Client: The target is a fimbrial protein from Salmonella enterica: FRSSNVQARFEGTLDGTDATILKNEADAQNIGVQILDKTGDSTPVTFNDLQAWSSAVALPTEEGVTTLSMPFTARYIATAVPVGSGNVDASATFYLQYN
The starting nanobody, numbered sequentially along its chain, is: QVQLVESGGGLVQAGGSLRLSCAASGYTDSIYLLGWFRQAPGKEREGVAAMRMEDDRGLYADSVKGRFTISRDKGKNTVYLQMDSLKPEDTATYYCAALDDILYNEEFGHWGQGTQVTVSS

Co-folded model of the target and the binder:
Amino acid sequence: FRSSNVQARFEGTLDGTDATILKNEADAQNIGVQILDKTGDSTPVTFNDLQAWSSAVALPTEEGVTTLSMPFTARYIATAVPVGSGNVDASATFYLQYN
Amino acid sequence: QVQLVESGGGLVQAGGSLRLSCAASGYTDSIYLLGWFRQAPGKEREGVAAMRMEDDRGLYADSVKGRFTISRDKGKNTVYLQMDSLKPEDTATYYCAALDDILYNEEFGHWGQGTQVTVSS
């Protein structure tokens, strides 16, 4: 039996004090962006925290299997009133840790 | 179909308080924001406050931050707007409104009949 996994942590510019919400750098008013960890229960990732690792994903152990999937989804979230139309532009950097 | 019913409006002196309620019924599972707009005579309708239903987070317009508080009974589709430190400028008809989908939907699609709030000086 061999146990090996990988996790991700994320960094980015926050909308405000909620560390799960990235700032929209474009013109839609009062909208931020979250990244949801789809390996688990779709919980929003916490940005800019060296201890906030995503769900661990096991590395494949079968002969000839060299890929794995770490699904994440970006979504909009309203942060204040009014919610404005327009473009949304947010970015994040991720870092992998193999265990 | 979603139905919204407001209550709690009235006449109050400046500096006073009122509490509005909005009960949502029908197909409420898809409501993303449930909150309040207001319209004063001769002015455009403006957003005041909304509850983000997935996590019970109150969202506010700048003009009411610190004075108004939106709240919700746990697991229920009734929201309350506690309005403190009222000013004559808060005089308006207050409408409960619901938004089902944040994507490509600029307008709240469900509206109540409105309740009058009048703040005397």

Consultant: Every structure and binding outcome here comes from prediction, and nothing is measured.

Client: The first round changes the binder's leucine 59 to threonine and isoleucine 102 to valine. What happens?

Consultant: The variant badly underperforms the starting design, our baseline, in silico, and has no reliable pose. In the baseline, Leu59 in CDR2 rests on the target's Ala78, Thr79 and Ala80, while Ile102 in CDR3 meets its Ile31, Tyr76 and Ala78. Both replacements are smaller and may leave gaps.

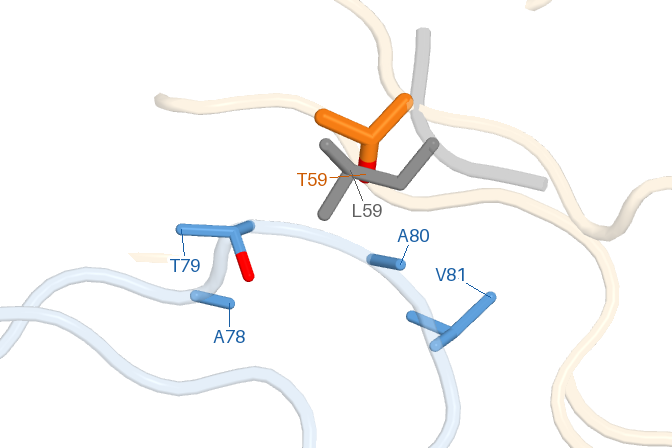
Leucine 59 to threonine beside target Ala78 to Val81, with the old side chain gray, the new one orange and target residues blue. In every panel, a dashed line is a polar contact in that particular model; the text follows the consensus of the predictions, so the two can differ.

Client: What about tyrosine 32 to arginine, glutamate 54 to arginine and leucine 59 to asparagine?

Consultant: These are computed to be strongly unfavorable, leaving the placement uncertain. Baseline Tyr32 in CDR1 lies against the target's Ala78 and hydrogen-bonds to its backbone. Glu54 in CDR2 forms a salt bridge with target Arg75, so an arginine there could turn attraction into repulsion.

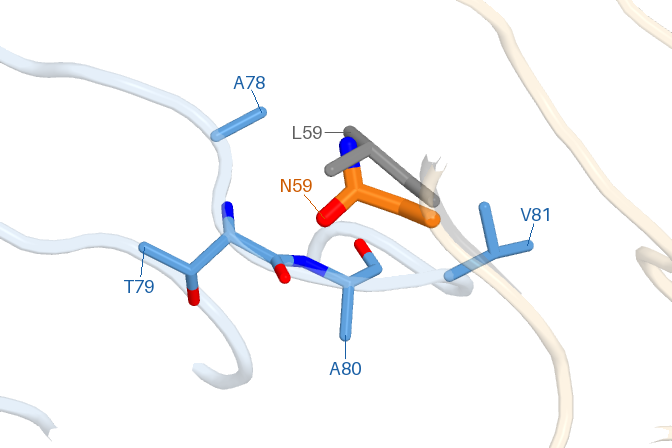
Leucine 59 to asparagine, overlaid on the baseline pose near target Ala78 to Val81.

Client: And leucine 59 to glutamine, isoleucine 102 to valine and glutamate 106 to threonine?

Consultant: The modelled interface deteriorates sharply, with no dependable pose. Baseline Glu106 in CDR3 hydrogen-bonds to the target's Ser85, which a short threonine may not reach. The other changes reduce nonpolar surface at two packing sites, so the cause can't be singled out.

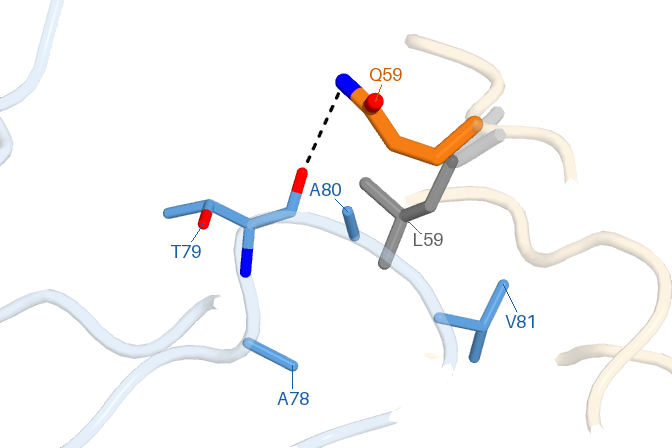
Leucine 59 to glutamine, with target Ala78 to Val81.

Client: How do leucine 33 to isoleucine and leucine 59 to tyrosine fare?

Consultant: They are predicted to be highly deleterious, and the binder finds no convincing position. Both leucines touch the target's Ala78. Isoleucine branches closer to the backbone and tyrosine is bulkier, so shape may matter as well as hydrophobicity.

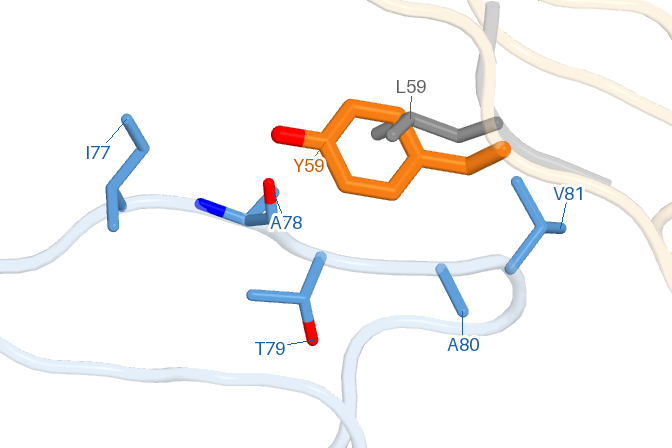
Leucine 59 to tyrosine on the baseline pose, beside target Ile77 to Val81.

Client: Next come leucine 59 to proline, isoleucine 102 to phenylalanine and leucine 103 to tyrosine.

Consultant: This set underperforms by a wide margin in silico, without a trustworthy pose. Ile102 and Leu103 both lean on the target's Tyr76, and two aromatic rings might crowd it. Proline could also distort the binder's backbone at 59.

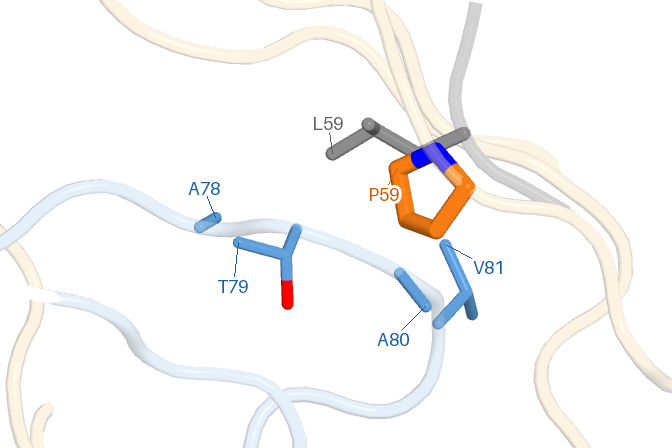
Leucine 59 to proline, superimposed on the baseline pose by target Ala78 to Val81.

Client: What of arginine 52 to lysine with glutamate 106 to aspartate?

Consultant: The pair is computed to be very unfavorable, and the pose becomes doubtful. Arg52 in CDR2 lies along the target's Ile77 and hydrogen-bonds to the Ala78 backbone. Both charges are preserved, but lysine lacks arginine's flat hydrogen-bonding group, and aspartate has less reach toward target Ser85.

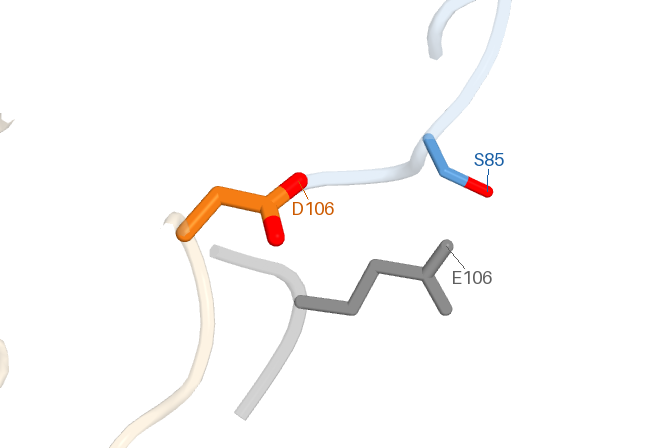
Glutamate 106 to aspartate, placed on the baseline pose near target Ser85.

Client: Suppose we change leucine 33 to alanine, leucine 59 to asparagine and isoleucine 102 to leucine?

Consultant: The modelled interface deteriorates greatly, and no clear arrangement emerges. All three original side chains contact the target's Ala78. Shrinking one, making another polar and reshaping the third plausibly undoes the snug fit around its methyl group.

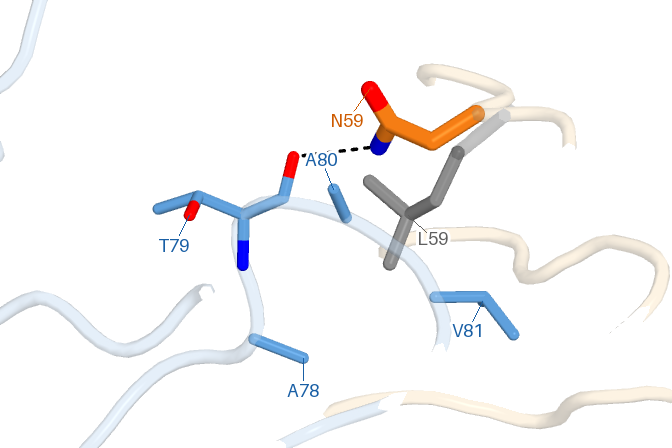
Leucine 59 to asparagine, alongside target Ala78 to Val81.

Client: And tyrosine 32 to glycine with arginine 52 to glycine?

Consultant: In silico, that underperforms severely and yields no credible pose. Both original residues hydrogen-bond to the target's Ala78 backbone. Glycine has no side chain to bond or pack with, and it may loosen both loops.

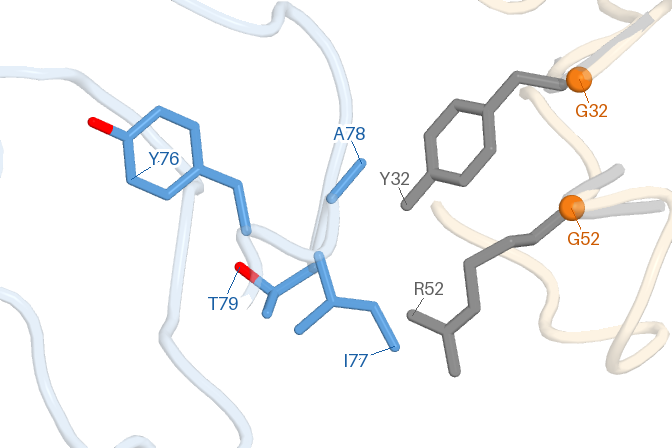
Tyrosine 32 to glycine and arginine 52 to glycine on the baseline pose, with target Tyr76 to Thr79.

Client: What comes of arginine 57 to lysine and aspartate 100 to tyrosine?

Consultant: They are predicted to be beneficial, and this variant becomes the baseline. Neither position, in CDR2 and CDR3 respectively, touches the target consistently before or after, so their contacts don't explain the gain. An indirect effect on loop shape is possible.

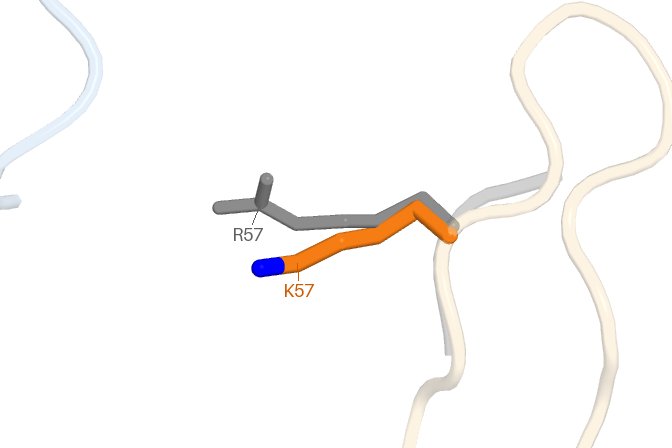
Arginine 57 to lysine, with no target residue near enough to draw.

Client: From there, how about arginine 52 to histidine, glutamate 54 to aspartate and glutamate 106 to glutamine?

Consultant: The combination is computed to be markedly unfavorable, with the pose unresolved. Glu106 has no stable target contact in this baseline, which points suspicion toward the other two. Histidine and aspartate may be too short to reach the target's Ala78 backbone and Arg75, respectively.

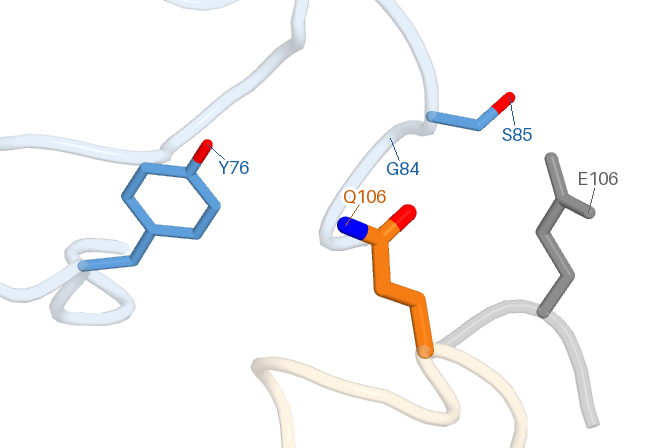
Glutamate 106 to glutamine, overlaid on the baseline pose near target Tyr76, Gly84 and Ser85.

Client: What does tyrosine 32 to valine do with arginine 52 to lysine?

Consultant: The modelled interface deteriorates heavily, and the binder's position is unclear. Valine's side chain cannot replace the hydrogen bond from Tyr32 to the target's Ala78 backbone, and lysine may mimic Arg52's bond to that residue poorly.

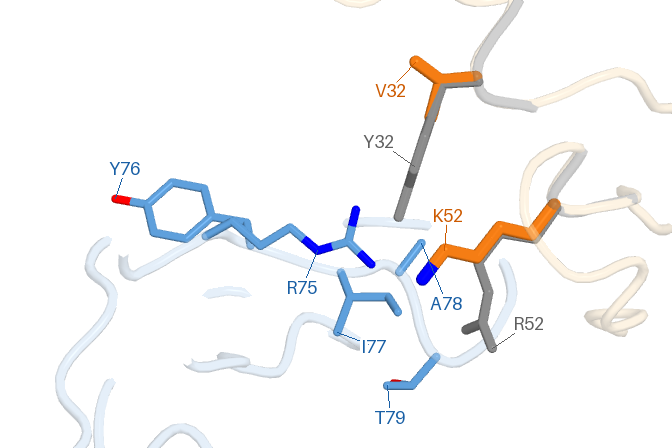
Arginine 52 to lysine and tyrosine 32 to valine on the baseline pose, beside target Arg75 to Thr79.

Client: And leucine 59 to serine with glutamate 106 to aspartate?

Consultant: This variant underperforms drastically in silico and lacks a reliable pose. With Glu106 making no lasting contact, the likelier cause is small, polar serine failing to cover the target's Ala78 to Ala80 as leucine does.

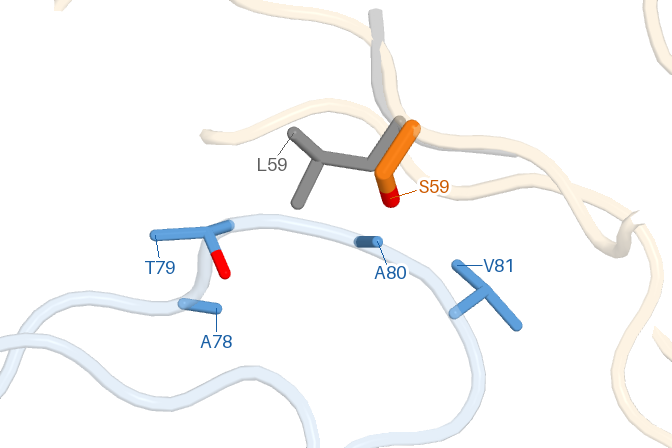
Leucine 59 to serine, superimposed on the baseline pose by target Ala78 to Val81.

Client: Now take arginine 52 to glycine, leucine 59 to histidine and isoleucine 102 to asparagine.

Consultant: Together they are predicted to be strongly deleterious, with no settled placement. In this baseline, Ile102 touches the target's Ile31, Tyr76, Ile77, Ala78 and Val83, a largely nonpolar patch ill suited to asparagine. Arg52's hydrogen bond and Leu59's packing are at stake too.

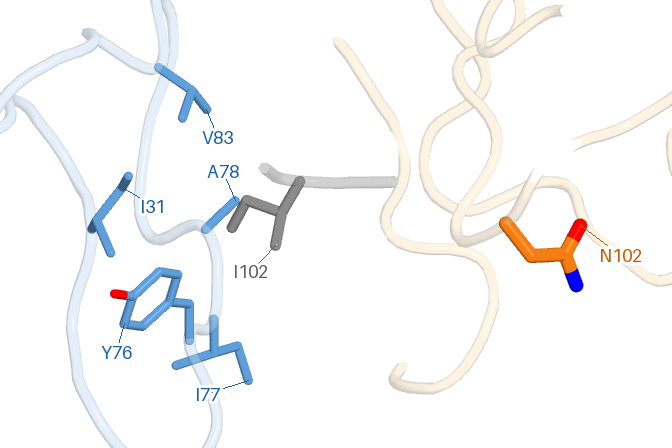
Isoleucine 102 to asparagine on the baseline pose, among target Ile31, Tyr76, Ile77, Ala78 and Val83.

Client: How about leucine 59 to glutamate with glutamate 106 to aspartate?

Consultant: That is computed to be very unfavorable, and the pose is uncertain. The target's Ala78, Thr79 and Ala80, where Leu59 sits, offer no positive charge to offset a buried glutamate, though the change at 106 could contribute.

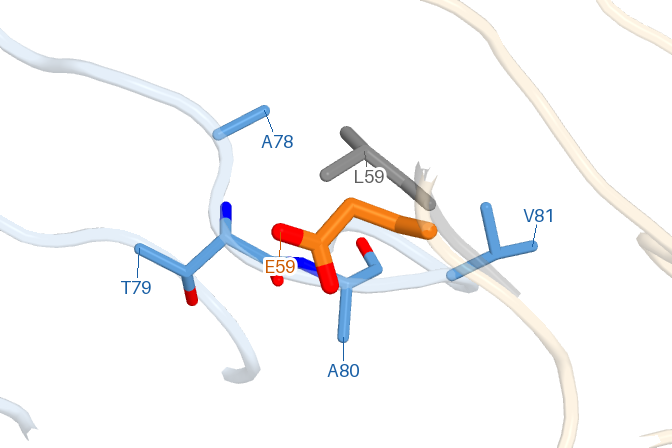
Leucine 59 to glutamate, placed on the baseline pose near target Ala78 to Val81.

Client: What happens with leucine 34 to isoleucine, leucine 103 to aspartate and asparagine 105 to proline?

Consultant: The modelled interface improves, making this the new baseline. In CDR3, Asn105 touches the target's Val83 and hydrogen-bonds to the Gly84 backbone. Proline gives up that bond but lies against Val83, Gly84 and Ser85, and may stiffen the binder's loop. Asp103 keeps leucine's contact with target Tyr76, and framework Ala61 gains one with target Val81. Position 34 makes no steady contact either way. No one change can take the credit.

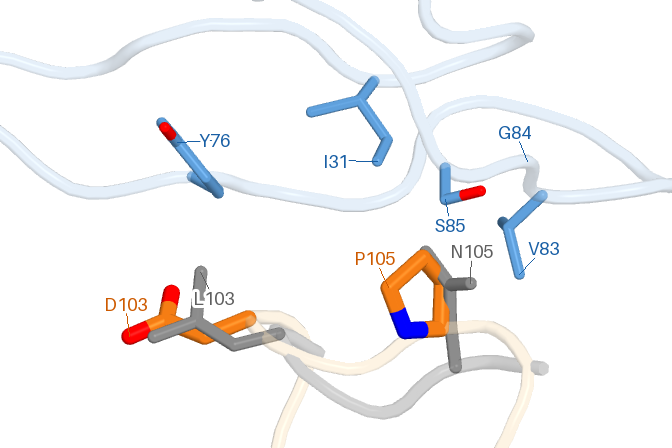
Asparagine 105 to proline and leucine 103 to aspartate, with target Ile31, Tyr76 and Val83 to Ser85.

Client: On that baseline, what about arginine 52 to phenylalanine, proline 105 to isoleucine and glutamate 106 to serine?

Consultant: They underperform substantially in silico, with no dependable pose. Phenylalanine cannot supply Arg52's hydrogen bond to the target's Ala78, and isoleucine lacks the ring that Pro105 sets against target Val83 to Ser85. Glu106 only grazes Ser85, so it probably matters less.

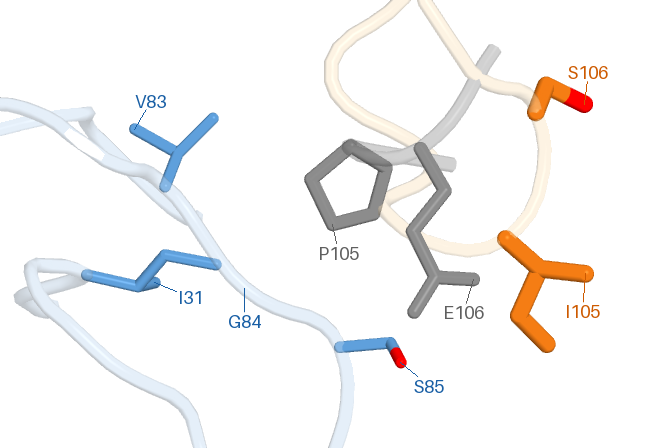
Proline 105 to isoleucine and glutamate 106 to serine on the baseline pose, near target Ile31 and Val83 to Ser85.

Client: And isoleucine 102 to asparagine with aspartate 103 to isoleucine?

Consultant: These are predicted to be highly deleterious. Both baseline residues rest on the target's Tyr76, whereas Asn102 holds no consistent contact and Ile103 only brushes it. Moving the hydrophobic side chain one place along apparently doesn't preserve the fit.

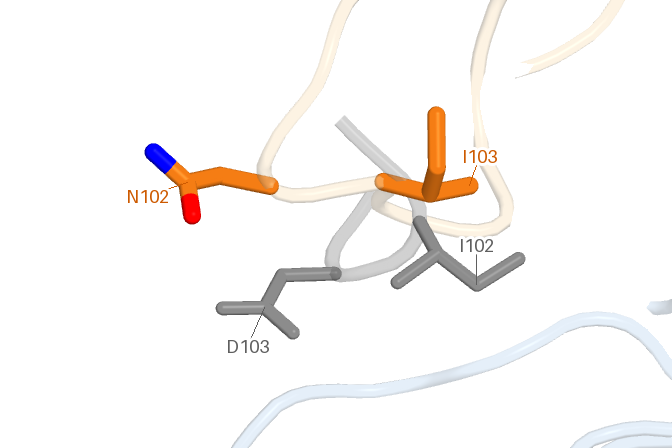
Isoleucine 102 to asparagine and aspartate 103 to isoleucine, with the old binder overlaid on the new pose and no target residue close enough to show.

Client: What about lysine 57 to arginine, tyrosine 100 to aspartate and proline 105 to asparagine?

Consultant: The modelled interface deteriorates sharply with these reversions. Asn105 doesn't hold proline's contacts with the target's Val83 to Ser85. Binder Tyr60 loses its backbone hydrogen bond to target Val81, and Ala61 its packing there, outweighing a new bond from Asp103 to the target's Tyr76 backbone, it seems. Positions 57 and 100 still make no steady contact, so their share is unclear.

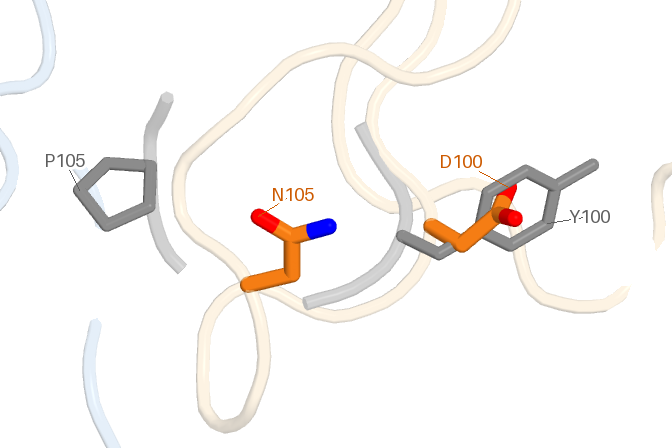
Proline 105 to asparagine and tyrosine 100 to aspartate, with the old binder overlaid on the new pose and no target residue in drawing range.

Client: Which design is best overall?

Consultant: The one carrying Ile34, Lys57, Tyr100, Asp103 and Pro105. It far outperforms the start in silico, though its interface is predicted with only moderate confidence: QVQLVESGGGLVQAGGSLRLSCAASGYTDSIYLIGWFRQAPGKEREGVAAMRMEDDKGLYADSVKGRFTISRDKGKNTVYLQMDSLKPEDTATYYCAALYDIDYPEEFGHWGQGTQVTVSS

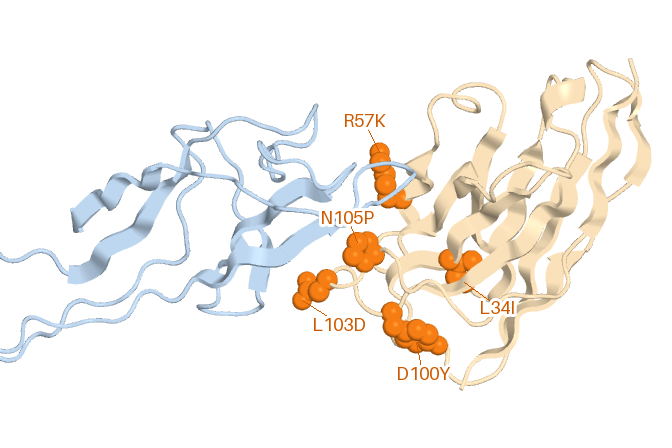
The final complex, with the target pale blue, the binder pale orange and side chains that differ from the start as orange spheres.

Client: So what does this target want from a binder?

Consultant: The predictions favor close coverage of the target from Arg75 to Ser85. On the binder, that means Tyr32 and Arg52 hydrogen-bonding to the Ala78 backbone, acidic Glu54 pairing with Arg75, and leucines at 33 and 59 packing around Ala78. Framework Tyr60 and Ala61 meet target Val81. In CDR3, they favor hydrophobic Ile102 against target Tyr76, tolerate aspartate beside it at 103, and favor compact Pro105 on target Val83 to Ser85. Lys57 and Tyr100 are worth keeping together, although their role is unexplained.

They argue against shortening the binder's polar anchors, reversing the charge at 54, or making 59 or 102 polar or bulkier. Even conservative swaps at 52 and 102 appear only in variants that underperform. Since no change comes alone, these preferences are inferences from combinations.